A binder for this site must recognize the exposed face of a β-sheet and the loop beside it, where arginines, hydroxyl groups and nonpolar side chains lie close together. Each polar group it covers gives up water and needs a suitable partner in return. The target is a Next to BRCA1 central domain-containing protein from a marine sediment metagenome, possibly a single domain of it, and the binder is a 126-residue nanobody. Every structure and every verdict on binding here comes from computation rather than experiment.

Target sequence: MSIENMKVTWLTDDTIRACATFRDYEEELTDPPTQLITYYDPEGLAHGTASHGTMNPGSISLGHWCNDFPIPAAGPTGDWKLSWRVTYTAGGGTFPVREIAHFKVADP

Starting nanobody: EVQLLESGGGLVQAGDSLRLSCAASGRVDSLNEMGWFRQAPGKEREFVAAIDWKRESTYYADSVKGRFTISRDNAKNTVYLQMNSLKPEDTAIYYCAADEEFVVDWEEWAPFVDYWGQGTQVTVSS

In silico complex, binder last:
């Protein structure tokens, strides 16, 4: 799992697009069967979530998934993060994987 | 790390009430969600109820709404499941679950649960 490069700084009331590429342990593109994304403000408060069935735009192509999140117009400004959780199957088991991406939110 | 210890399971008759407890210990300040799943024989583990500490919100599966109440004692780091008007179909092993992250889609939560308890058996006879 690799979260794609995002702008370092976003503005309040913007929509941030986060994208990820998923590969199995043989480096082949694969879709994860389950996903959860959570967006956290600088104080650790969750402002939004998406799941496998609610991501928008969702699947762009095999192993490529994106989600759009409208940043609140009221902020808060500062250091935000997203947590992207997926499962994958390996060695006869199902395993959760988590990636964190950090971004800044500023006033216009 | 967090450890979860369930208690309160048992054998009851249809229409009875039962209260389950789940005590959390360890690094409990990192938790955002706690809740309950259940697994009946031959079925998949299914979501029952959850409580979100920071939002102070409760959530329930449709099959238990109006009968079950989830609550929290912050001083004891304990979550309770009050089960009223029990039915034979409520028979299952009940598992405490905890997560360090916020969750909204409870049907997708089980694979991502950070910590599980060992389970407590609830049996409801007709």
């Amino acid at each position: 799992m690799s979260i794609e490069n995002m702008k370092v700084t976003w503005l309040t009331d913007d929509t941030i697009r986060a994208c990820a590429t998923f590969r199995d342990y043989e480096e082949e593109l694969t879709d994860p069967p389950t996903q959860l994304i959570t967006y956290y403000d600088p104080e650790g408060l969750a402002h939004g979530t998406a799941s496998h069935g609610t991501m928008n735009p969702g699947s762009i192509s095999l192993g490529h998934w994106c989600n759009d999140f409208p940043i609140p117009a009221a902020g808060p400004t500062g250091d935000w993060k997203l947590s992207w959780r997926v499962t994958y199957t390996a060695g006869g088991g199902t395993f959760p994987v988590r990636e964190i991406a950090h971004f800044k939110v500023a006033d216009p | 790390e967090v450890q979860l210890l369930e208690s309160g399971g048992g054998l009851v008759q249809a229409g009875d009430s039962l209260r389950l407890s789940c005590a959390a210990s360890g690094r409990v300040d990192s938790l955002n969600e706690m809740g309950w799943f259940r697994q009946a024989p031959g079925k998949e583990r299914e979501f029952v109820a959850a409580i979100d500490w920071k939002r102070e919100s409760t959530y329930y599966a449709d099959s238990v709404k109006g009968r079950f109440t989830i609550s929290r004692d912050n001083a004891k780091n304990t979550v309770y499941l009050q089960m009223n008007s029990l039915k034979p179909e409520d028979t299952a092993i009940y598992y405490c679950a905890a997560d360090e992250e916020f969750v909204v889609d409870w049907e997708e939560w089980a694979p991502f649960v950070d910590y599980w308890g060992q389970g407590t058996q609830v049996t409801v006879s007709s």

Residues are numbered sequentially along each chain, without an antibody numbering scheme. In the starting model, the binder's CDR3 loop makes most of the contacts. Its D99, E101 and D114 face target R85 and R98, its residues 102 to 108 reach across the sheet, and its F112 rests near target L36 and T87. From CDR2, R55 hydrogen-bonds to the backbone of target A46. Substitutions are always in the binder, and each mutant is built on, and compared with, the best design so far.

## Mutant 1: D99→Y/E101→T

Assuming the binder acquires D99→Y/E101→T, the complex is predicted to be far less stable. In the starting design, D99 forms a salt bridge with target R85, while E101 pairs with both R85 and R98 and hydrogen-bonds to target Y40 and S83. The mutant has no reliable modelled orientation. Losing two carboxylates opposite the arginines is the likely cause, though their shares cannot be separated here.

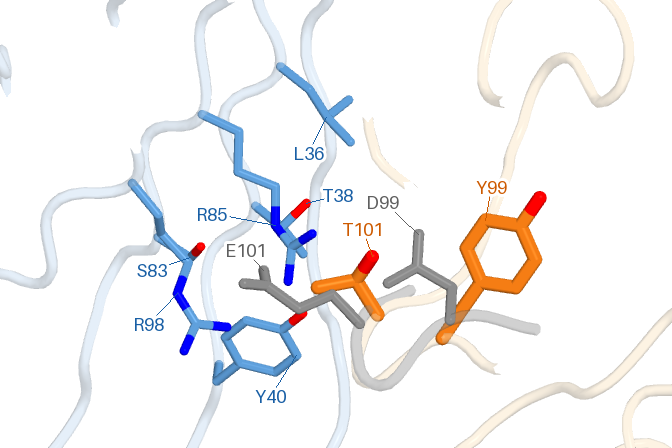
D99→Y/E101→T near target Y40, S83, R85 and R98, with old side chains in gray, new ones in orange and target residues in blue. These views use one predicted model apiece and draw its polar contacts as dashes; the text goes by what most predictions agree on, which may be fewer bonds.

## Mutant 2: E101→L/F112→R

For the E101→L/F112→R variant, the computed strength of binding shrinks sharply, and no dependable complex emerges. Leucine cannot make the polar contacts of E101. Arginine replaces a ring that lies against target T34, Q35, L36, R85, V86 and T87, and would bring a positive charge close to R85. Either substitution could be damaging.

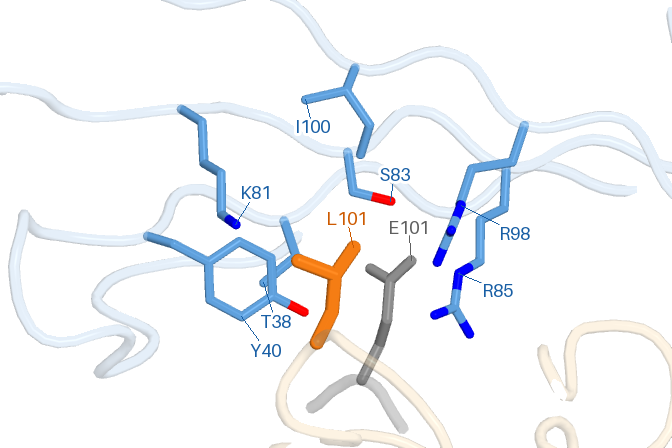
E101→L beside target Y40, S83, R85 and R98.

## Mutant 3: D105→E/P111→V

In silico, D105→E/P111→V should leave affinity for the target about the same. In CDR3, E105 loses the aspartate's hydrogen bond to target S51 but lies against S51 and L36. V111 settles on target T87, which proline only grazes. Binder F112 also reaches target P96, while E101 loses its salt bridge to R85. Gains and losses may cancel, and the starting design is kept.

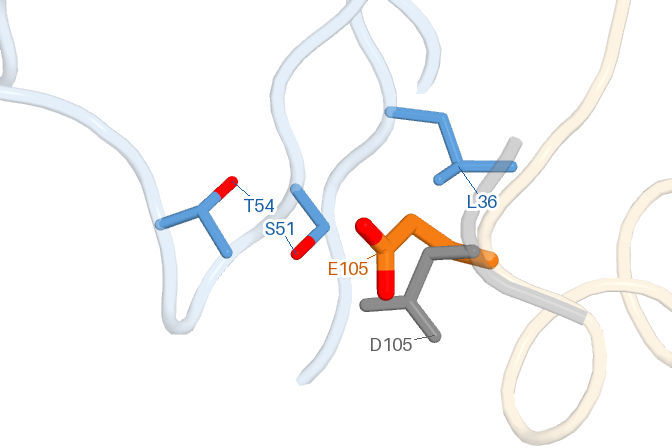
D105→E beside target L36, S51 and T54.

## Mutant 4: N32→Q

Introduce N32→Q and the prediction is no real shift in binding. Neither amide holds a steady contact with the target from this CDR1 position. Elsewhere, binder P111 closes on target T87 and E101 loses its salt bridge to R85, with no evident net effect. The substitution is not retained.

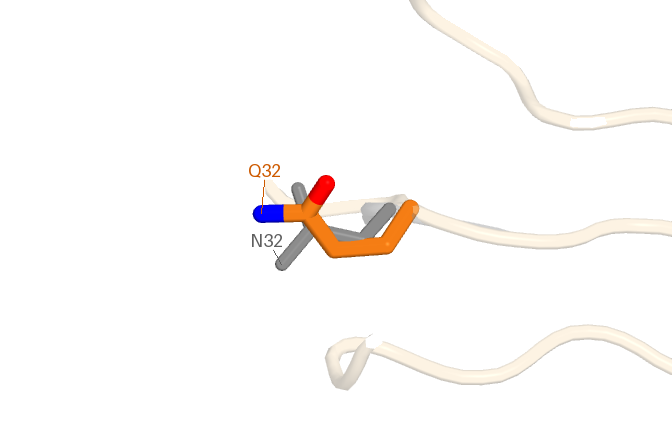
N32→Q, with no target residue near enough to be drawn.

## Mutant 5: P111→S

The modelled interaction made by the P111→S variant roughly keeps the strength of the best design so far. Serine, like proline, only brushes target T34 and T87, so the rigid ring seems dispensable. Binder E101, V103 and E108 gain contact with target Y40, L36 and T34, respectively, while the E101 bridge to R85 and the V104 contact with target T49 lapse. Proline stays.

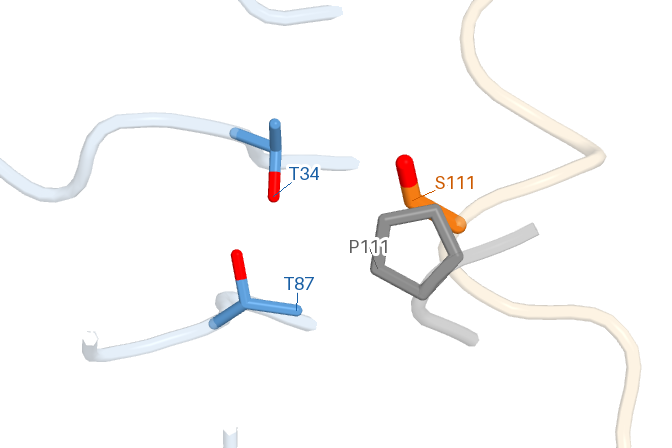
P111→S beside target T34 and T87.

## Mutant 6: V103→Y

With V103→Y in the binder, the complex is expected to be less stable. Valine, in the middle of CDR3, makes only glancing contact with target R85, and the tyrosine mutant cannot be placed with confidence. The old contact hardly explains the loss. Perhaps the large ring crowds the interface, or the loop prefers a β-branched residue here.

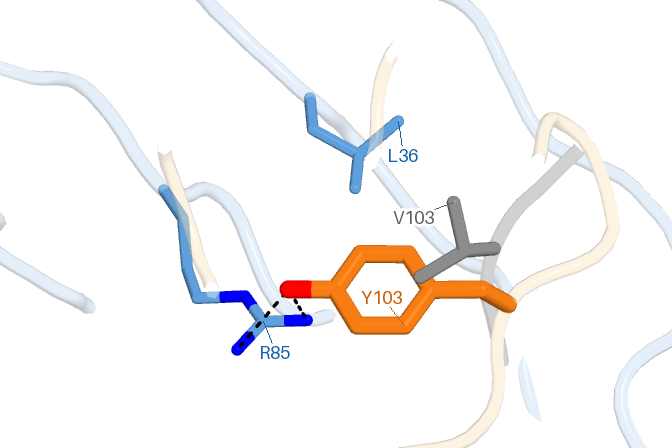
V103→Y near target L36 and R85.

## Mutant 7: D99→N

For the D99→N variant, predicted binding weakens greatly, and the model finds no trustworthy arrangement. Asparagine has nearly the shape of aspartate and can still hydrogen-bond, but it cannot form the salt bridge with target R85. So large a loss from so small a substitution suggests that position 99 needs the charge itself.

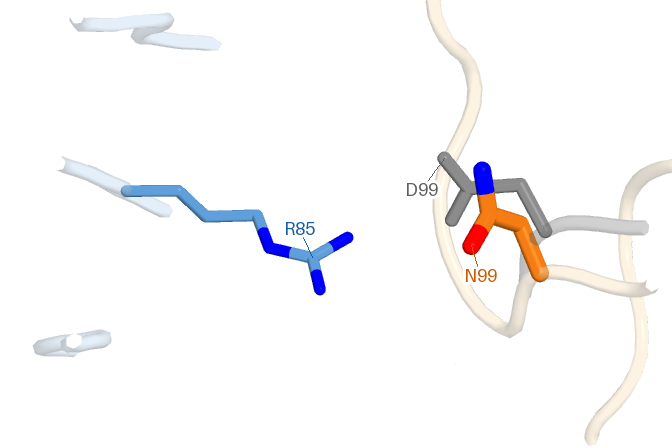
D99→N beside target R85.

## Mutant 8: P111→Y/D114→W

In silico, P111→Y/D114→W should lower affinity for the target. P111 lightly touches target T34, T87 and P96, while D114, late in CDR3, forms a salt bridge with target R98. The mutant's placement is uncertain. Loss of that bridge is a plausible cause, but either new ring might also be too bulky.

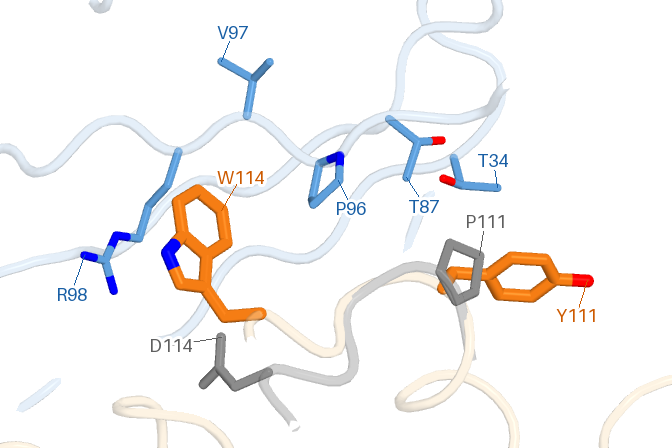
P111→Y/D114→W near target T34, T87, P96 and R98.

## Mutant 9: F112→Y

Introduce F112→Y and what you get is a predicted decline in binding, with no well-defined complex. Phenylalanine lies across two stretches of the target, T34 to L36 and R85 to T87. Tyrosine adds only a hydroxyl, which suggests that this patch has no room for it, or no partner to replace the water it would shed.

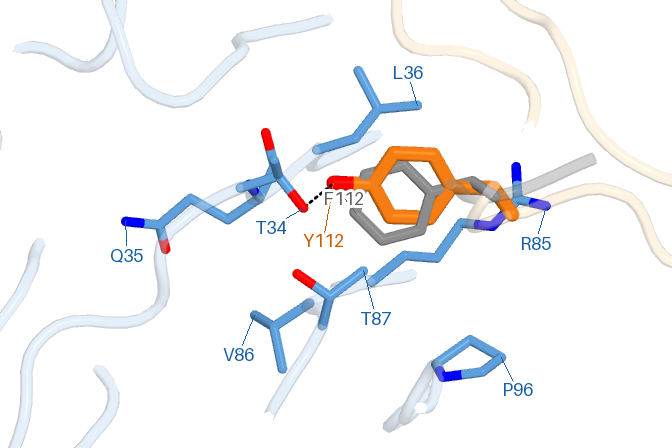
F112→Y among target T34, Q35, L36, R85, V86 and T87.

## Mutant 10: F112→S

The interaction computed for the F112→S variant loses much strength against the best design so far, and its geometry is unresolved. Serine is too small to cover target L36 and the nonpolar parts of R85 and T87. Taken with tyrosine, the result implies that position 112 needs a broad hydrophobic surface without a polar tip.

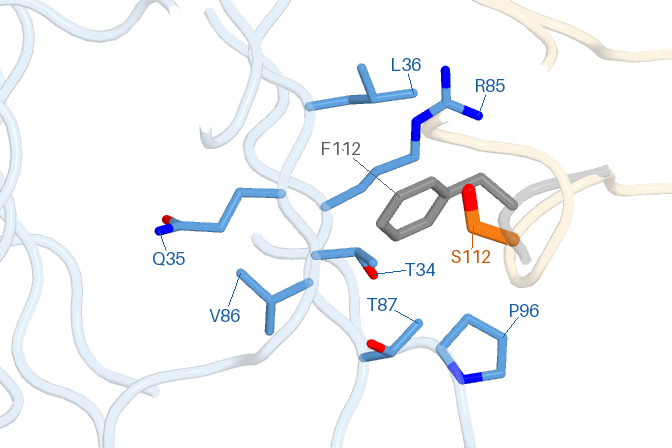
F112→S, laid onto the earlier design's pose, among target T34, L36, R85 and T87.

## Mutant 11: E101→R/F102→L

Should the binder acquire E101→R/F102→L, the modelled complex will be far less stable. No convincing orientation is found. Arginine reverses the charge facing target R85 and R98, which probably repels them. F102 rests on target A46 and T49, and its backbone hydrogen-bonds to T38 and Y40. Leucine could in principle keep those backbone bonds, so this pair says little about the ring's own value.

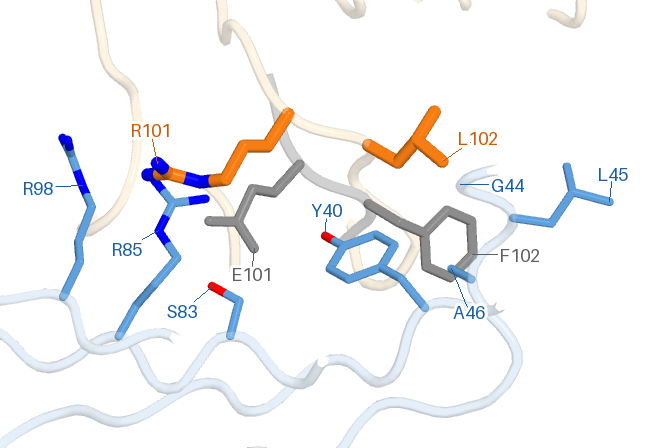
E101→R/F102→L near target Y40, A46, S83, R85 and R98.

## Mutant 12: E33→L

For the E33→L variant, the predicted strength of binding grows, and this becomes the best design so far. Neither side chain makes steady contact with the target from this CDR1 position. The one new contact is between binder V103 and target L36. The contacts do not really explain the gain, although leucine might help support the neighbouring CDR3 loop.

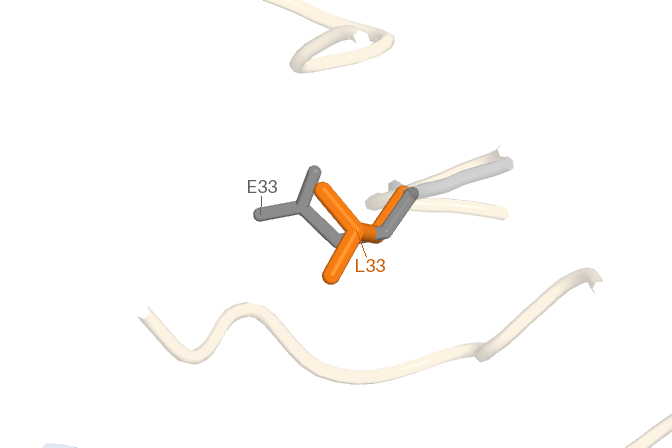
E33→L, with no target residue close enough to appear.

## Mutant 13: E101→L

In silico, E101→L should greatly lower affinity for the target. In the L33 design, E101 hydrogen-bonds to target Y40 and S83 and forms a salt bridge with R98. Leucine lies against R85 and R98 but makes none of these bonds.

The interface also rearranges. Binder E100 pairs with target R98 and D114 with R85, and binder R55 moves from the backbone of target A46 to that of E43. Hydrogen bonds from binder F102 to target T38 and from D105 to S51 disappear. Nonpolar contact and salt bridges elsewhere apparently cannot replace a carboxylate at 101.

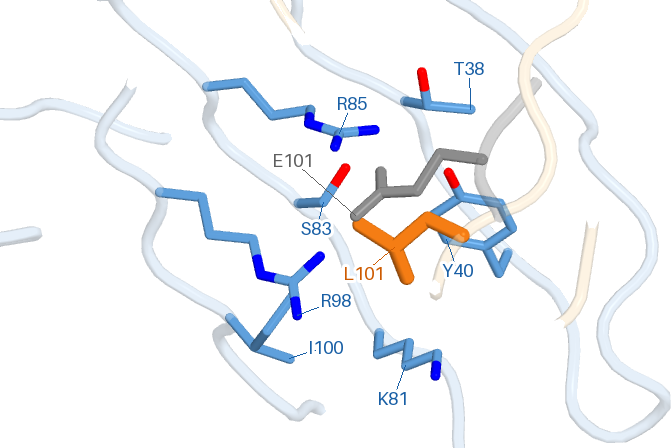
E101→L among target T38, Y40, S83, R85 and R98.

## Mutant 14: E101→D

Introduce E101→D and the result is a large computed improvement in binding. Aspartate keeps the hydrogen bonds to target Y40 and S83 and forms salt bridges with both R85 and R98, where glutamate in this background bridges only R98. Binder D99 now reaches R98 too. The shorter side chain probably centres the charge better between the arginines, with less flexibility to lose on binding. D101 joins L33 in the best design so far.

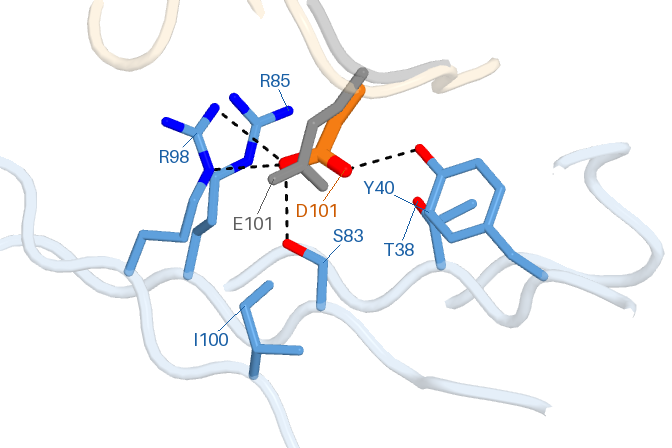
E101→D among target Y40, S83, R85 and R98.

## Mutant 15: D101→W/V104→Q

The predicted interaction of the D101→W/V104→Q variant falls far below that of the best design so far, with no credible placement. Tryptophan puts a large neutral ring where a small anion links target Y40, S83, R85 and R98. V104 only skims target T49, so position 101 is the likelier culprit, though glutamine is not tested alone.

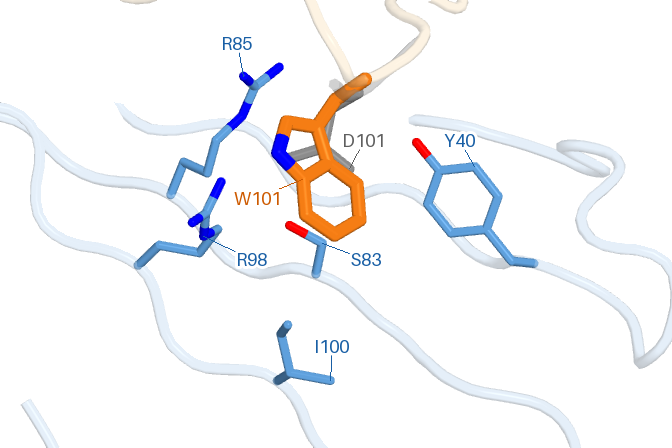
D101→W beside target Y40, S83, R85 and R98.

## Mutant 16: K54→T/D101→R

Given K54→T/D101→R, the complex is expected to be far less stable, and its structure is left in doubt. In CDR2, K54 leans on target L45, a contact that threonine may or may not keep. Arginine at 101 again sets a positive charge against target R85 and R98. That could account for the loss, but the effect of threonine remains unknown.

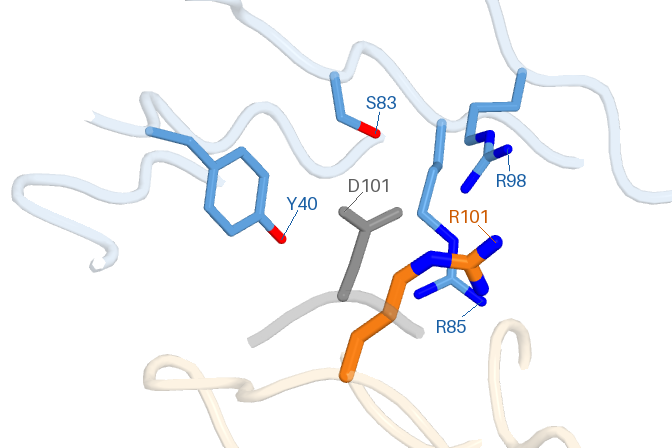
D101→R facing target Y40, S83, R85 and R98.

## Mutant 17: E100→D

For the E100→D variant, the modelled strength of binding persists. Both acids make only marginal contact with target Y40 and R98. Shortening an acid matters greatly next door at 101, but seems to do little where the carboxylate has no firm partner. E100 is kept.

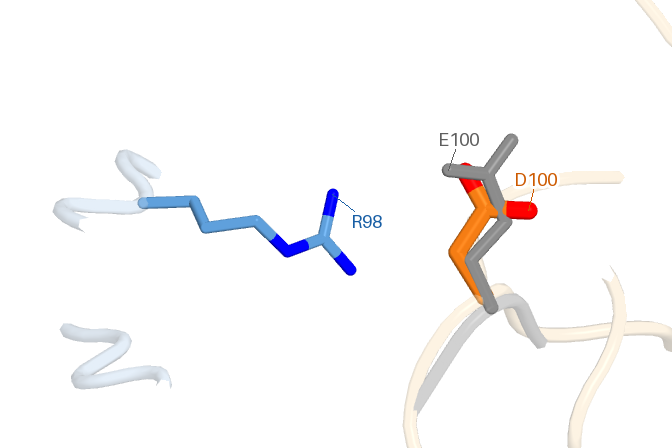
Binder E100→D near target R98.

## Mutant 18: N32→Q/V103→T

In silico, N32→Q/V103→T should raise affinity for the target, and both substitutions are carried forward. N32 by now grazes target Y40 and G44, whereas the longer glutamine rests on Y40 and hydrogen-bonds to the backbone of G44. T103, similar in shape to valine, keeps the contact with target L36. The new hydrogen bond is an attractive explanation, but N32→Q alone was neutral in the starting design, and neither substitution is isolated in this background.

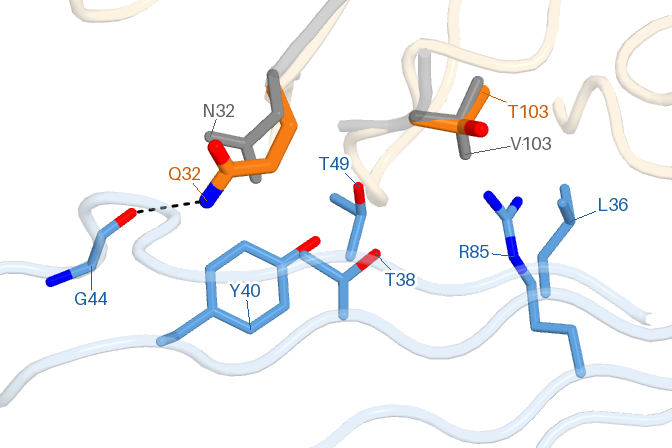
N32→Q/V103→T near target L36, T38, Y40 and G44.

## Mutant 19: K54→P

Introduce K54→P and binding is predicted to show no appreciable shift. Proline lies against target L45, as lysine does. The contact probably relies on aliphatic carbons, which both supply, and not on the positive charge. K54 is retained.

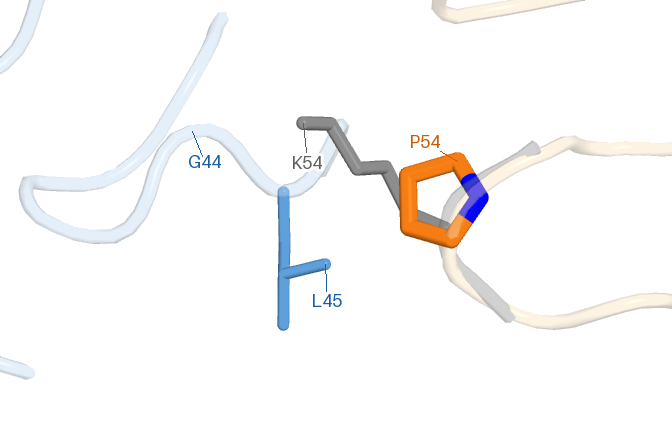
K54→P beside target G44 and L45.

## What the target asks of a binder

The best design overall is mutant 18, which carries N32→Q/E33→L/E101→D/V103→T. Its interface is modelled with confidence, and it is predicted to bind far better than the starting nanobody.

Final sequence: EVQLLESGGGLVQAGDSLRLSCAASGRVDSLQLMGWFRQAPGKEREFVAAIDWKRESTYYADSVKGRFTISRDNAKNTVYLQMNSLKPEDTAIYYCAADEDFTVDWEEWAPFVDYWGQGTQVTVSS

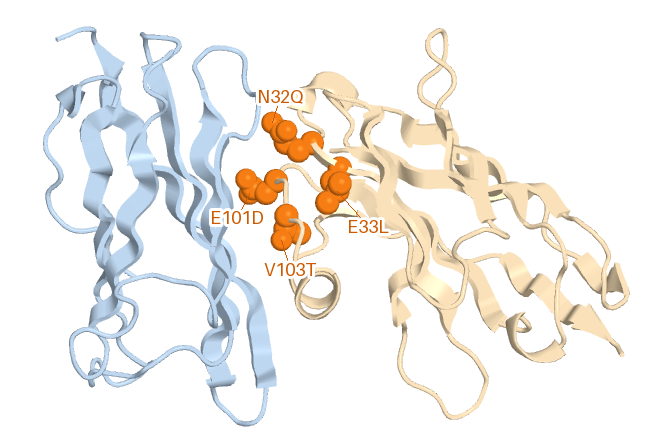
The whole final complex, with the target in pale blue, the binder in pale orange and the side chains that differ from the start as orange spheres.

Above all, the predictions favor negative charge placed precisely against target R85 and R98. Binder position 101 does best with aspartate, which bridges both arginines and hydrogen-bonds to target Y40 and S83. Position 99 favors aspartate over its neutral amide. D114 adds a bridge to R98 and is prudent to keep, although it is never changed alone.

They also favor phenylalanine at 112, which in the final model covers target T34, L36, R85, V86, T87 and P96 and makes a backbone hydrogen bond to R85. The backbone of binder F102 ties the loop to target T38 and Y40, and a small β-branched residue at 103 suits target L36. In CDR1, the favored design has leucine at 33, apparently acting indirectly, and glutamine at 32, reaching target Y40 and G44.

Binder positions 54, 100, 105 and 111 tolerate some variation but offer no predicted gain. The substitutions to avoid are neutral or positive residues at 101, loss of charge at 99, polar or small side chains at 112, and a bulky ring at 103.